Biochemist: The target is a bacterial RimI-like enzyme, annotated as a ribosomal protein S18 acetylase: MLLSRQATENDIDPLVALVTSAYRGDASREGWTTEAHLLEGQRIDADLLTADLDNPHGLVLVWVDQEATGEGAADAIVACCNLVRKPDGVAYFGMFAVSPGRQGAGLGKQILAEAERVAREEWSASALEITVLEPRSELLAFYDRRGFKATGSFVPFPYGDPRFGEPLRDDLRMVVMRKAL

The starting design is a 72-residue minibinder: KKERYDELLELARRFSAENPGYANDFTYLSAFINNAKNGRTDKAARYYRLAKKSDNEYVKELLKMTLEVIAQ

Here is the predicted structure of the unmutated complex.
């Protein structure tokens, strides 16, 4: 039904749209992963996504719905993530997006499980790491249910960088969470 | 010469982990080094310009070192 594959350069524009729709703007408000109340604008730009594809320590995965009625136009990409190999056996999991219309059907759990499998089995990683905007309590709860624990560390939000959107608050930061693999 | 690029990629990876607020800058830097390694000159130039915007000293130093390898 859904197949995963590595993203290619032809996927750049659809992926920018997907990631933005999952987190920003009015379309994201129909899903539970929205951050439209915290940030405006797109979540990622094409230059950064292209650099992620060209990162030798990274992997961008997409999920394609073979049974989608929109055959050809979108390739029916309904989800994505980015995995990056960090030092010391850590894999970073980011750019996790599910189309707002597909949220709540267990697809997020499925995607995370596949990312964990790749990190553990293909990269021999011992831990998976994520960052989550601190006010995103539903997303924090999702990761907690999946075995992630806060490390006590935070990453500052990159204020002044339009590539991350326009923050609506001045107190944003990202919680670092890890799961042992 | 490819070994030199691989050493620079590993340094970029290590410094990125030590400087998590600069992760995107190190992503551009790694893309620059990798495309230079593989002779993809147009892409390398694009990522150089993106990485050069960083105010991180390790990004700046690794850019300089990569240019030196390219010139050899």
């Amino acid at each position: 039904m859904l197949l995963s594959r590595q993203a290619t350069e032809n996927d750049i524009d659809p992926l920018v749209a997907l990631v933005t729709s999952a987190y920003r703007g009015d379309a994201s408000r129909e899903g539970w992963t929205t951050e439209a109340h915290l940030l405006e604008g797109q979540r990622i730009d094409a230059d950064l996504l292209t650099a992620d594809l060209d990162n030798p320590h990274g992997l961008v995965l997409v999920w394609v719905d073979q049974e989608a009625t929109g055959e050809g136009a979108a390739d029916a990409i309904v989800a994505c993530c980015n995995l990056v190999r960090k030092p010391d056996g850590v894999a970073y999991f980011g750019m996790f997006a599910v189309s707002p219309g597909r949220q709540g059907a267990g697809l997020g759990k499925q995607i995370l499980a596949e990312a964990e499998r790749v990190a553990r089995e293909e990269w021999s990683a011992s831990a998976l790491e994520i960052t989550v905007l601190e006010p995103r309590s539903e997303l924090l709860a999702f990761y907690d249910r999946r075995g992630f624990k806060a490390t006590g560390s935070f990453v500052p939000f990159p204020y002044g960088d339009p590539r991350f959107g326009e923050p609506l608050r001045d107190d944003l930061r990202m919680v670092v969470m890890r799961k042992a693999l | 010469k490819k070994e030199r690029y691989d050493e620079l990629l590993e340094l970029a990876r290590r410094f990125s982990a030590e400087n998590p607020g600069y992760a995107n800058d190190f992503t551009y830097l790694s893309a620059f080094i990798n495309n230079a390694k593989n002779g993809r000159t147009d892409k390398a130039a694009r990522y150089y310009r993106l990485a050069k915007k960083s105010d991180n000293e390790y990004v700046k130093e690794l850019l300089k070192m990569t240019l030196e390898v390219i010139a050899q």

Where do they meet?

Structural biologist: Binder helix 1 lies against target P56, H57, K86 and P87. Helices 2 and 3 cover the acidic target stretch from D47 to D54, with helix 2 also reaching R163 and F164. Every structure and outcome here is computed, not measured. Each variant is compared with the reference, the best design so far.

Biochemist: What do the swaps R13Y and N34A do? Binder R13 touches target H57 and P87 and hydrogen-bonds to K86's backbone; N34 bonds to target D54's backbone and touches P56.

Structural biologist: The modelled interface deteriorates. Y13 keeps those contacts and adds target R85, but alanine cannot make the asparagine's hydrogen bond, which may explain the loss.

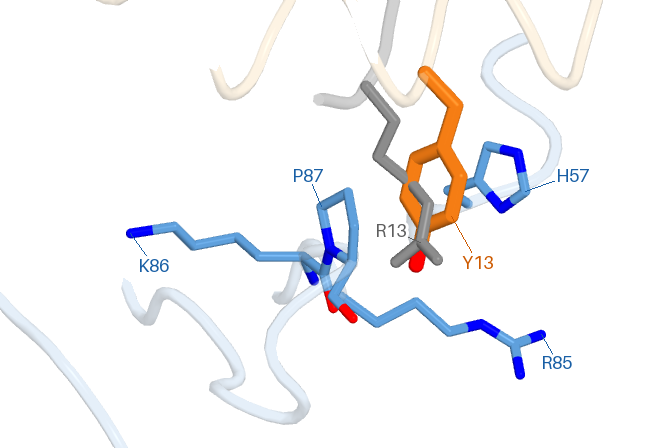
R13Y beside target H57, R85, K86 and P87, with old side chains gray, new ones orange and target residues blue. Dashes in these pictures mark polar contacts in a single prediction; the discussion ignores those that don't recur across predictions.

Biochemist: And R46Y with L50Q? In helix 3, R46 forms a salt bridge with target D47, and L50 rests against it.

Structural biologist: The modelled interface deteriorates sharply, and no reliable arrangement emerges. Removing both the countercharge and the nonpolar cover probably leaves that aspartate poorly accommodated.

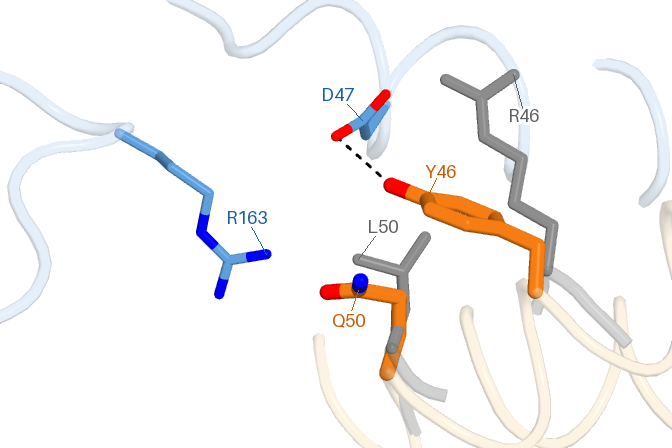
R46Y and L50Q near target D47 and R163.

Biochemist: What about R13G with A17L? Both original residues touch target P87.

Structural biologist: A large deterioration, with the binder's placement uncertain. Glycine removes a long side chain and tends to destabilize helices, while leucine may crowd the proline.

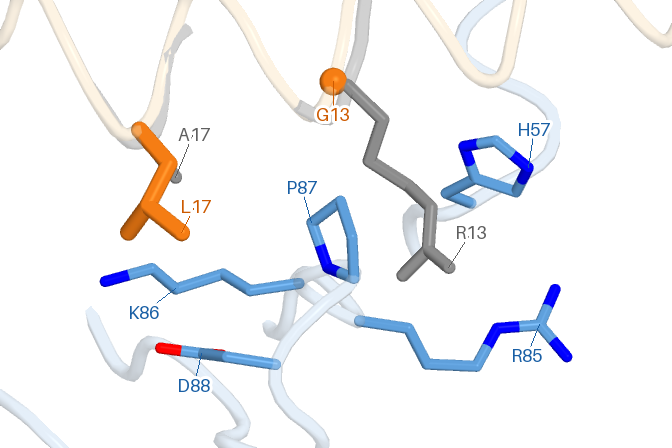
R13G and A17L around target H57, K86 and P87.

Biochemist: Take P20M and N24H. Binder loop residue P20 touches target V155; N24, in helix 2, meets target L48 and F164.

Structural biologist: The modelled interface improves, making this the reference. Both positions keep their partners, although binder Y28 loses its hydrogen bond to target R163. Flexible methionine and a histidine ring may fit these nonpolar surfaces better, but their contributions cannot be separated.

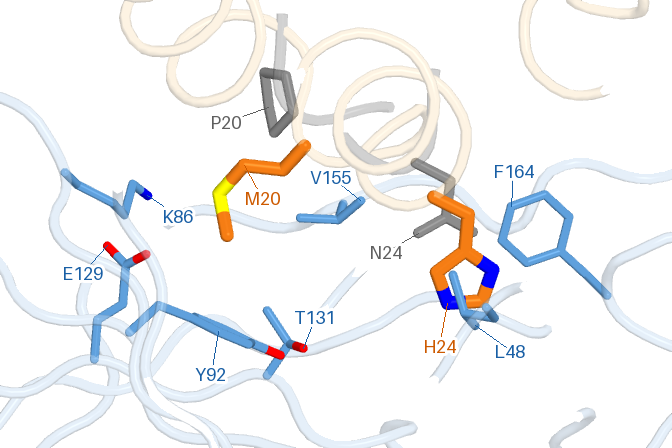
P20M and N24H near target L48, V155 and F164.

Biochemist: How do R13F and D25N fare? R13 holds the target's K86 backbone, and D25 now pairs with target R163.

Structural biologist: The modelled interface deteriorates badly, leaving no trustworthy geometry. Each swap removes a charge, so the lost salt bridge is only one possible cause.

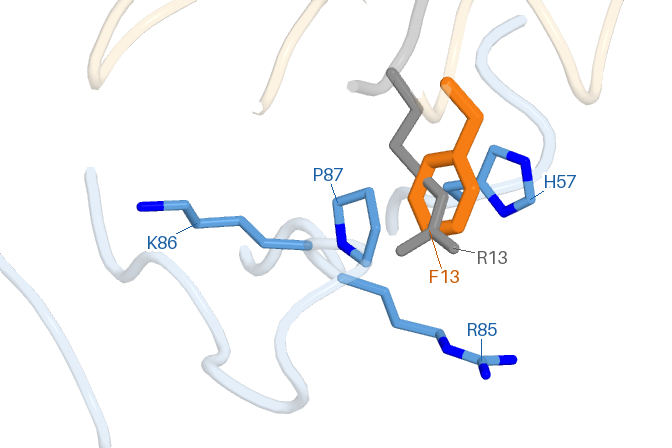
R13F beside target H57, R85, K86 and P87.

Biochemist: And L9Y with R13Q? L9 rests on target P56, next to R13's partner H57.

Structural biologist: Here the deterioration is severe, and the prediction cannot settle on a placement. A bulkier residue at 9 and a shorter, neutral one at 13 may unseat helix 1.

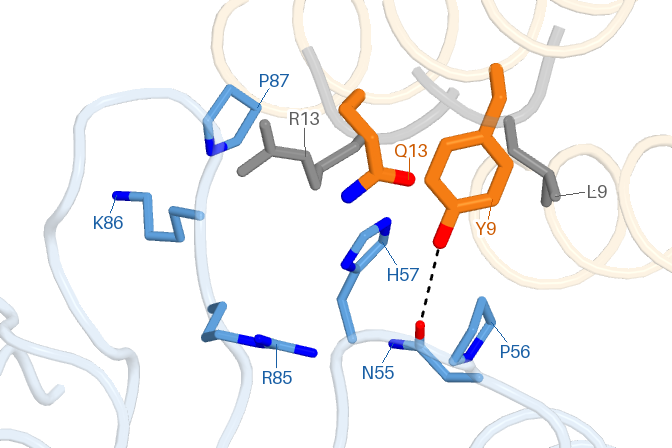
L9Y and R13Q near target P56, H57 and P87.

Biochemist: What if R13G comes with A17Q, changing those two neighbours of target P87?

Structural biologist: The modelled interface deteriorates greatly. Q17 reaches target K86 and hydrogen-bonds to D88, but G13 only grazes P87. The new bond apparently cannot replace the arginine's broad contact.

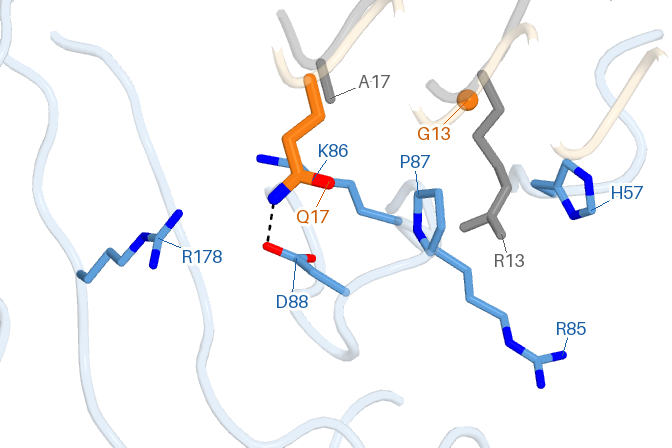
A17Q and R13G near target K86, P87 and D88.

Biochemist: Consider H24Y and D25Q. H24 lies against target L48 and F164, while D25 pairs with R163.

Structural biologist: That brings a deterioration. Y24 keeps both partners, but Q25 makes no lasting contact. Binder R13 and Y28 gain hydrogen bonds, yet these seem not to compensate for the salt bridge.

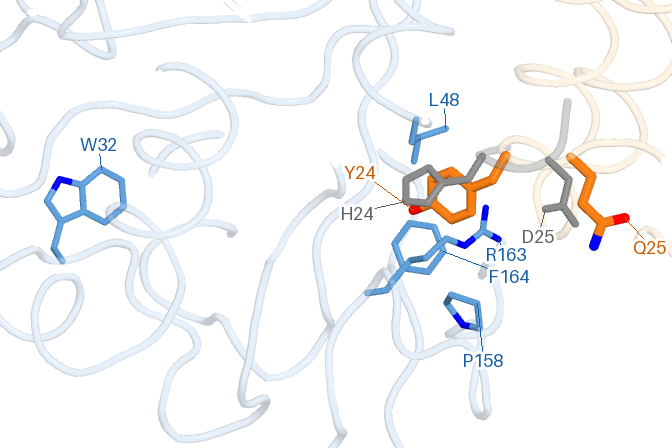
H24Y and D25Q near target L48, R163 and F164.

Biochemist: What about S16W and N35T? S16, in helix 1, has no consistent partner; N35 hydrogen-bonds to target D54.

Structural biologist: The modelled interface improves, and this becomes the reference. W16 lies against target V84, K86 and Y92, while T35 touches D54 without the bond. The large ring probably covers unused strand surface, though neither swap appears alone.

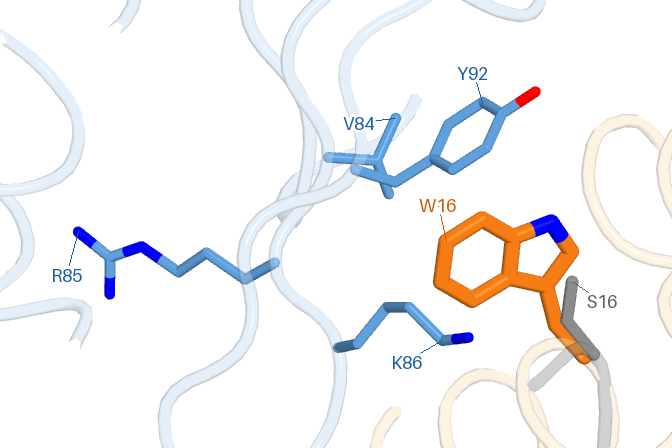
S16W beside target V84, R85, K86 and Y92.

Biochemist: And R13L with Y47K? R13 grips the target's K86 backbone. Binder Y47 covers target T50, A51 and D54, hydrogen-bonding to D54 and T50's backbone.

Structural biologist: The modelled interface deteriorates. L13 loses the backbone bond. K47 forms a salt bridge with target D54 but abandons T50 and A51, and binder K43 loses its own bridge to D54. The lysines may compete.

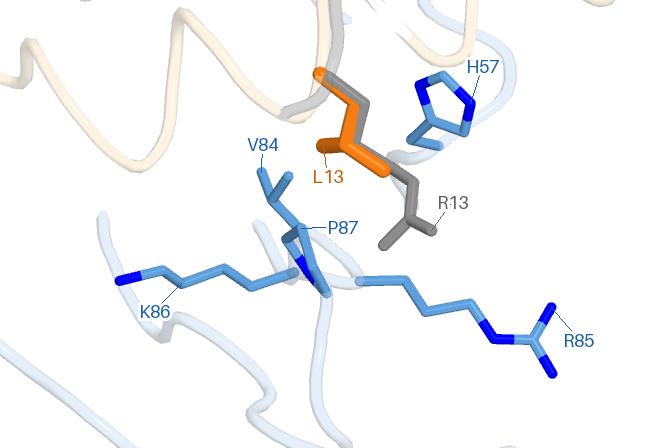
R13L near target H57, R85, K86 and P87.

Biochemist: How about R14L and W16F? R14 touches target P87, and W16 spans V84, K86 and Y92.

Structural biologist: Essentially no change, so the reference stays. L14 still meets P87, and F16 keeps V84 and K86. A smaller ring seems sufficient, and the charge at 14 dispensable.

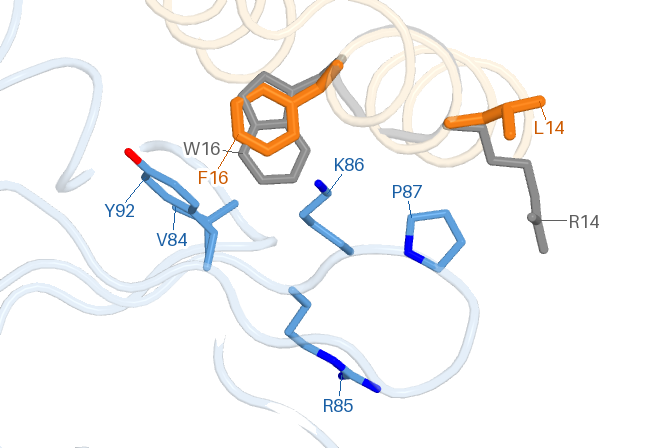
W16F and R14L near target V84, K86, P87 and Y92.

Biochemist: Take A17S and S30Y. A17 sits against target P87; S30 just brushes target N55 and P56.

Structural biologist: The modelled interface deteriorates, even though S17 adds a hydrogen bond to target K86 and Y30 reaches N55 and H57. The contacts don't explain this result.

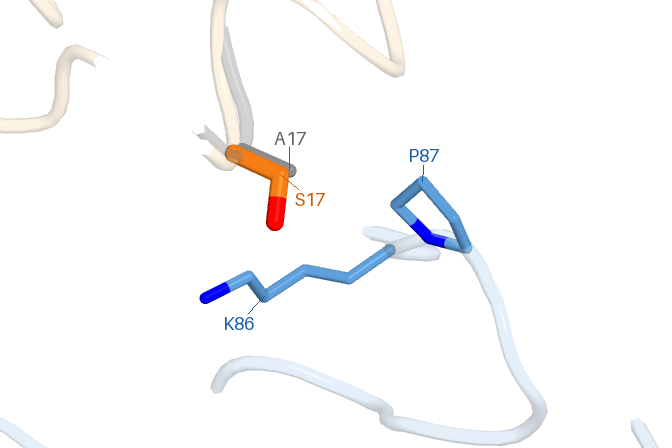
A17S beside target K86 and P87.

Biochemist: What happens with Y28L and Y47F? Y28 lies over target D47, L48 and A51, and binder Y47 hydrogen-bonds to target T50 and D54.

Structural biologist: The modelled interface holds level, and the reference stands. L28 keeps L48 and A51; F47 covers T50, A51 and D54 without hydrogen bonds. Nonpolar coverage appears to matter more than either hydroxyl.

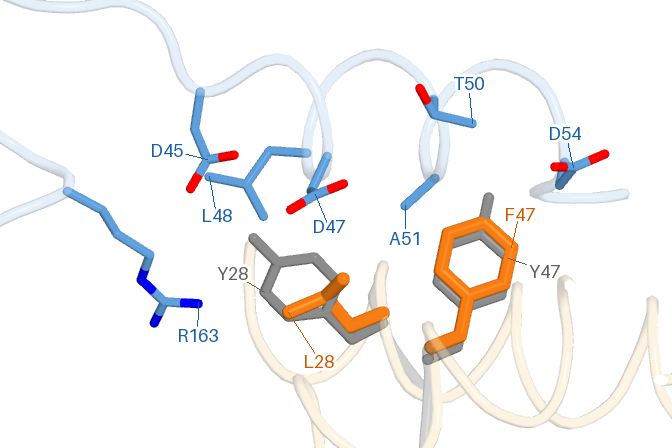
Y47F and Y28L along target L48, T50, A51 and D54.

Biochemist: And L9M with A31Q? L9 touches target P56, and A31 faces target A51 and D54.

Structural biologist: The modelled interface deteriorates markedly. Q31 adds target N55, but M9 loses hold, and binder R13, W16 and A17 each give up a contact. A longer residue at 31 may pry helix 1 away, or methionine may fit poorly.

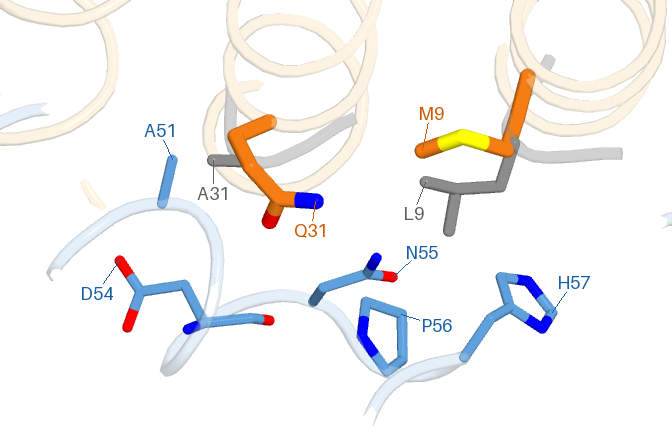
A31Q and L9M near target A51, D54, N55 and P56.

Biochemist: What about R13K with W16F? The arginine and tryptophan both contact target K86.

Structural biologist: No appreciable change, so neither is adopted. K13 lacks the backbone bond but touches target H57, R85, K86 and P87, and F16 keeps all the tryptophan's partners. A long, positive side chain may matter more at 13 than that bond.

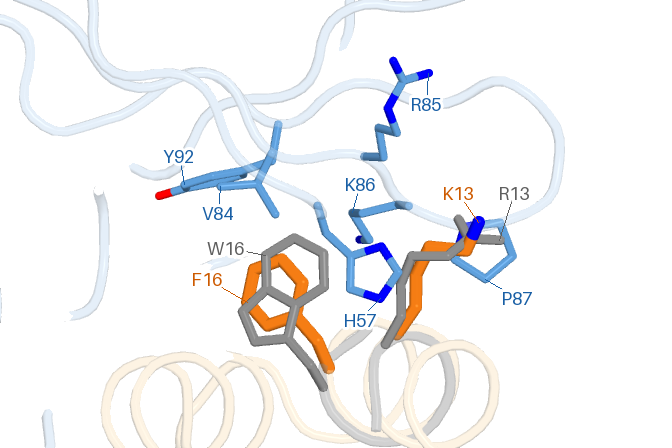
R13K and W16F near target H57, V84, K86, P87 and Y92.

Biochemist: Consider T27Y and A31M. T27 nestles against target L48, A51 and D52; A31 also faces A51.

Structural biologist: A steep deterioration follows, with no dependable model of the complex. Helix 2 probably lies too close to the target here to accept both larger side chains.

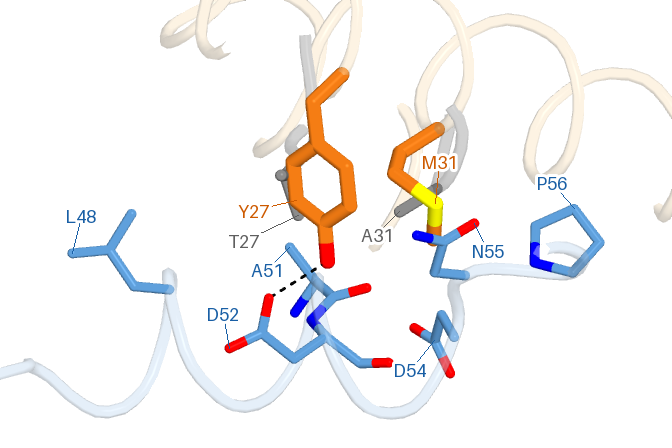
T27Y and A31M near target L48, A51, D52 and D54.

Biochemist: And L9Y with R14S, replacing the residues against target P56 and P87, respectively?

Structural biologist: The modelled interface deteriorates substantially. Y9 keeps P56, adds target H57 and hydrogen-bonds to N55, but S14 scarcely reaches P87, and binder A17 loses it. Helix 1 may have shifted off that proline.

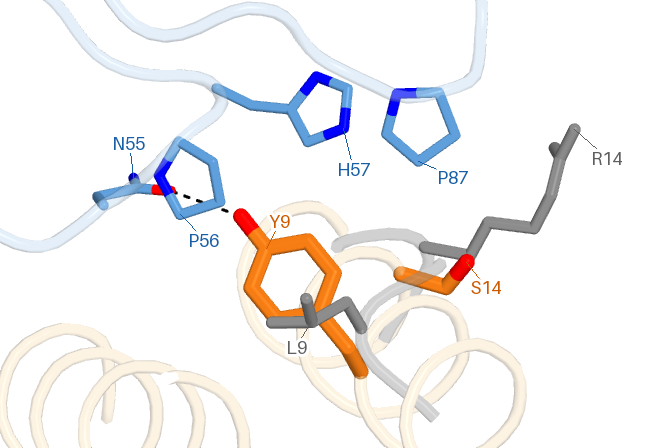
L9Y and R14S near target N55, P56, H57 and P87.

Biochemist: Which design comes out best?

Structural biologist: The one carrying S16W, P20M, N24H and N35T. Its modelled interface is greatly improved over the start and is confidently predicted: KKERYDELLELARRFWAENMGYAHDFTYLSAFINTAKNGRTDKAARYYRLAKKSDNEYVKELLKMTLEVIAQ

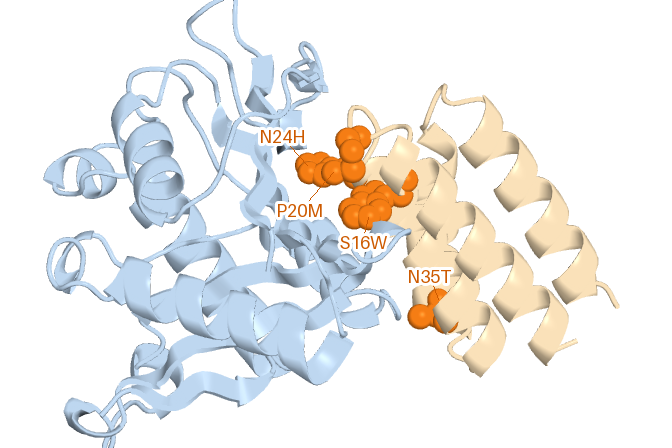
The final complex, with the target pale blue, the binder pale orange and the changed side chains as orange spheres.

Biochemist: So what does this target want?

Structural biologist: With the caution that every swap comes paired, the predictions favor an aromatic at binder position 16 over target V84, K86 and Y92, leucine at 9 against P56, and arginine or lysine at 13 beside H57 and P87. They also favor methionine at 20 together with histidine at 24, covering target V155, L48 and F164.

Along the target's acidic helix, they favor nonpolar bulk at binder 28 and a ring at 47, with hydroxyls optional, plus N34's hydrogen bond and L50's cover. Charges are best kept matched: binder D25 with target R163, R46 with target D47, and K43 with target E9 and D54.

The predictions argue against glycine at 13, neutralizing 25 or 46, and enlarging the small, closely fitting residues at 17, 27 and 31. Extra hydrogen bonds do not rescue variants that give up existing packing or charge pairs.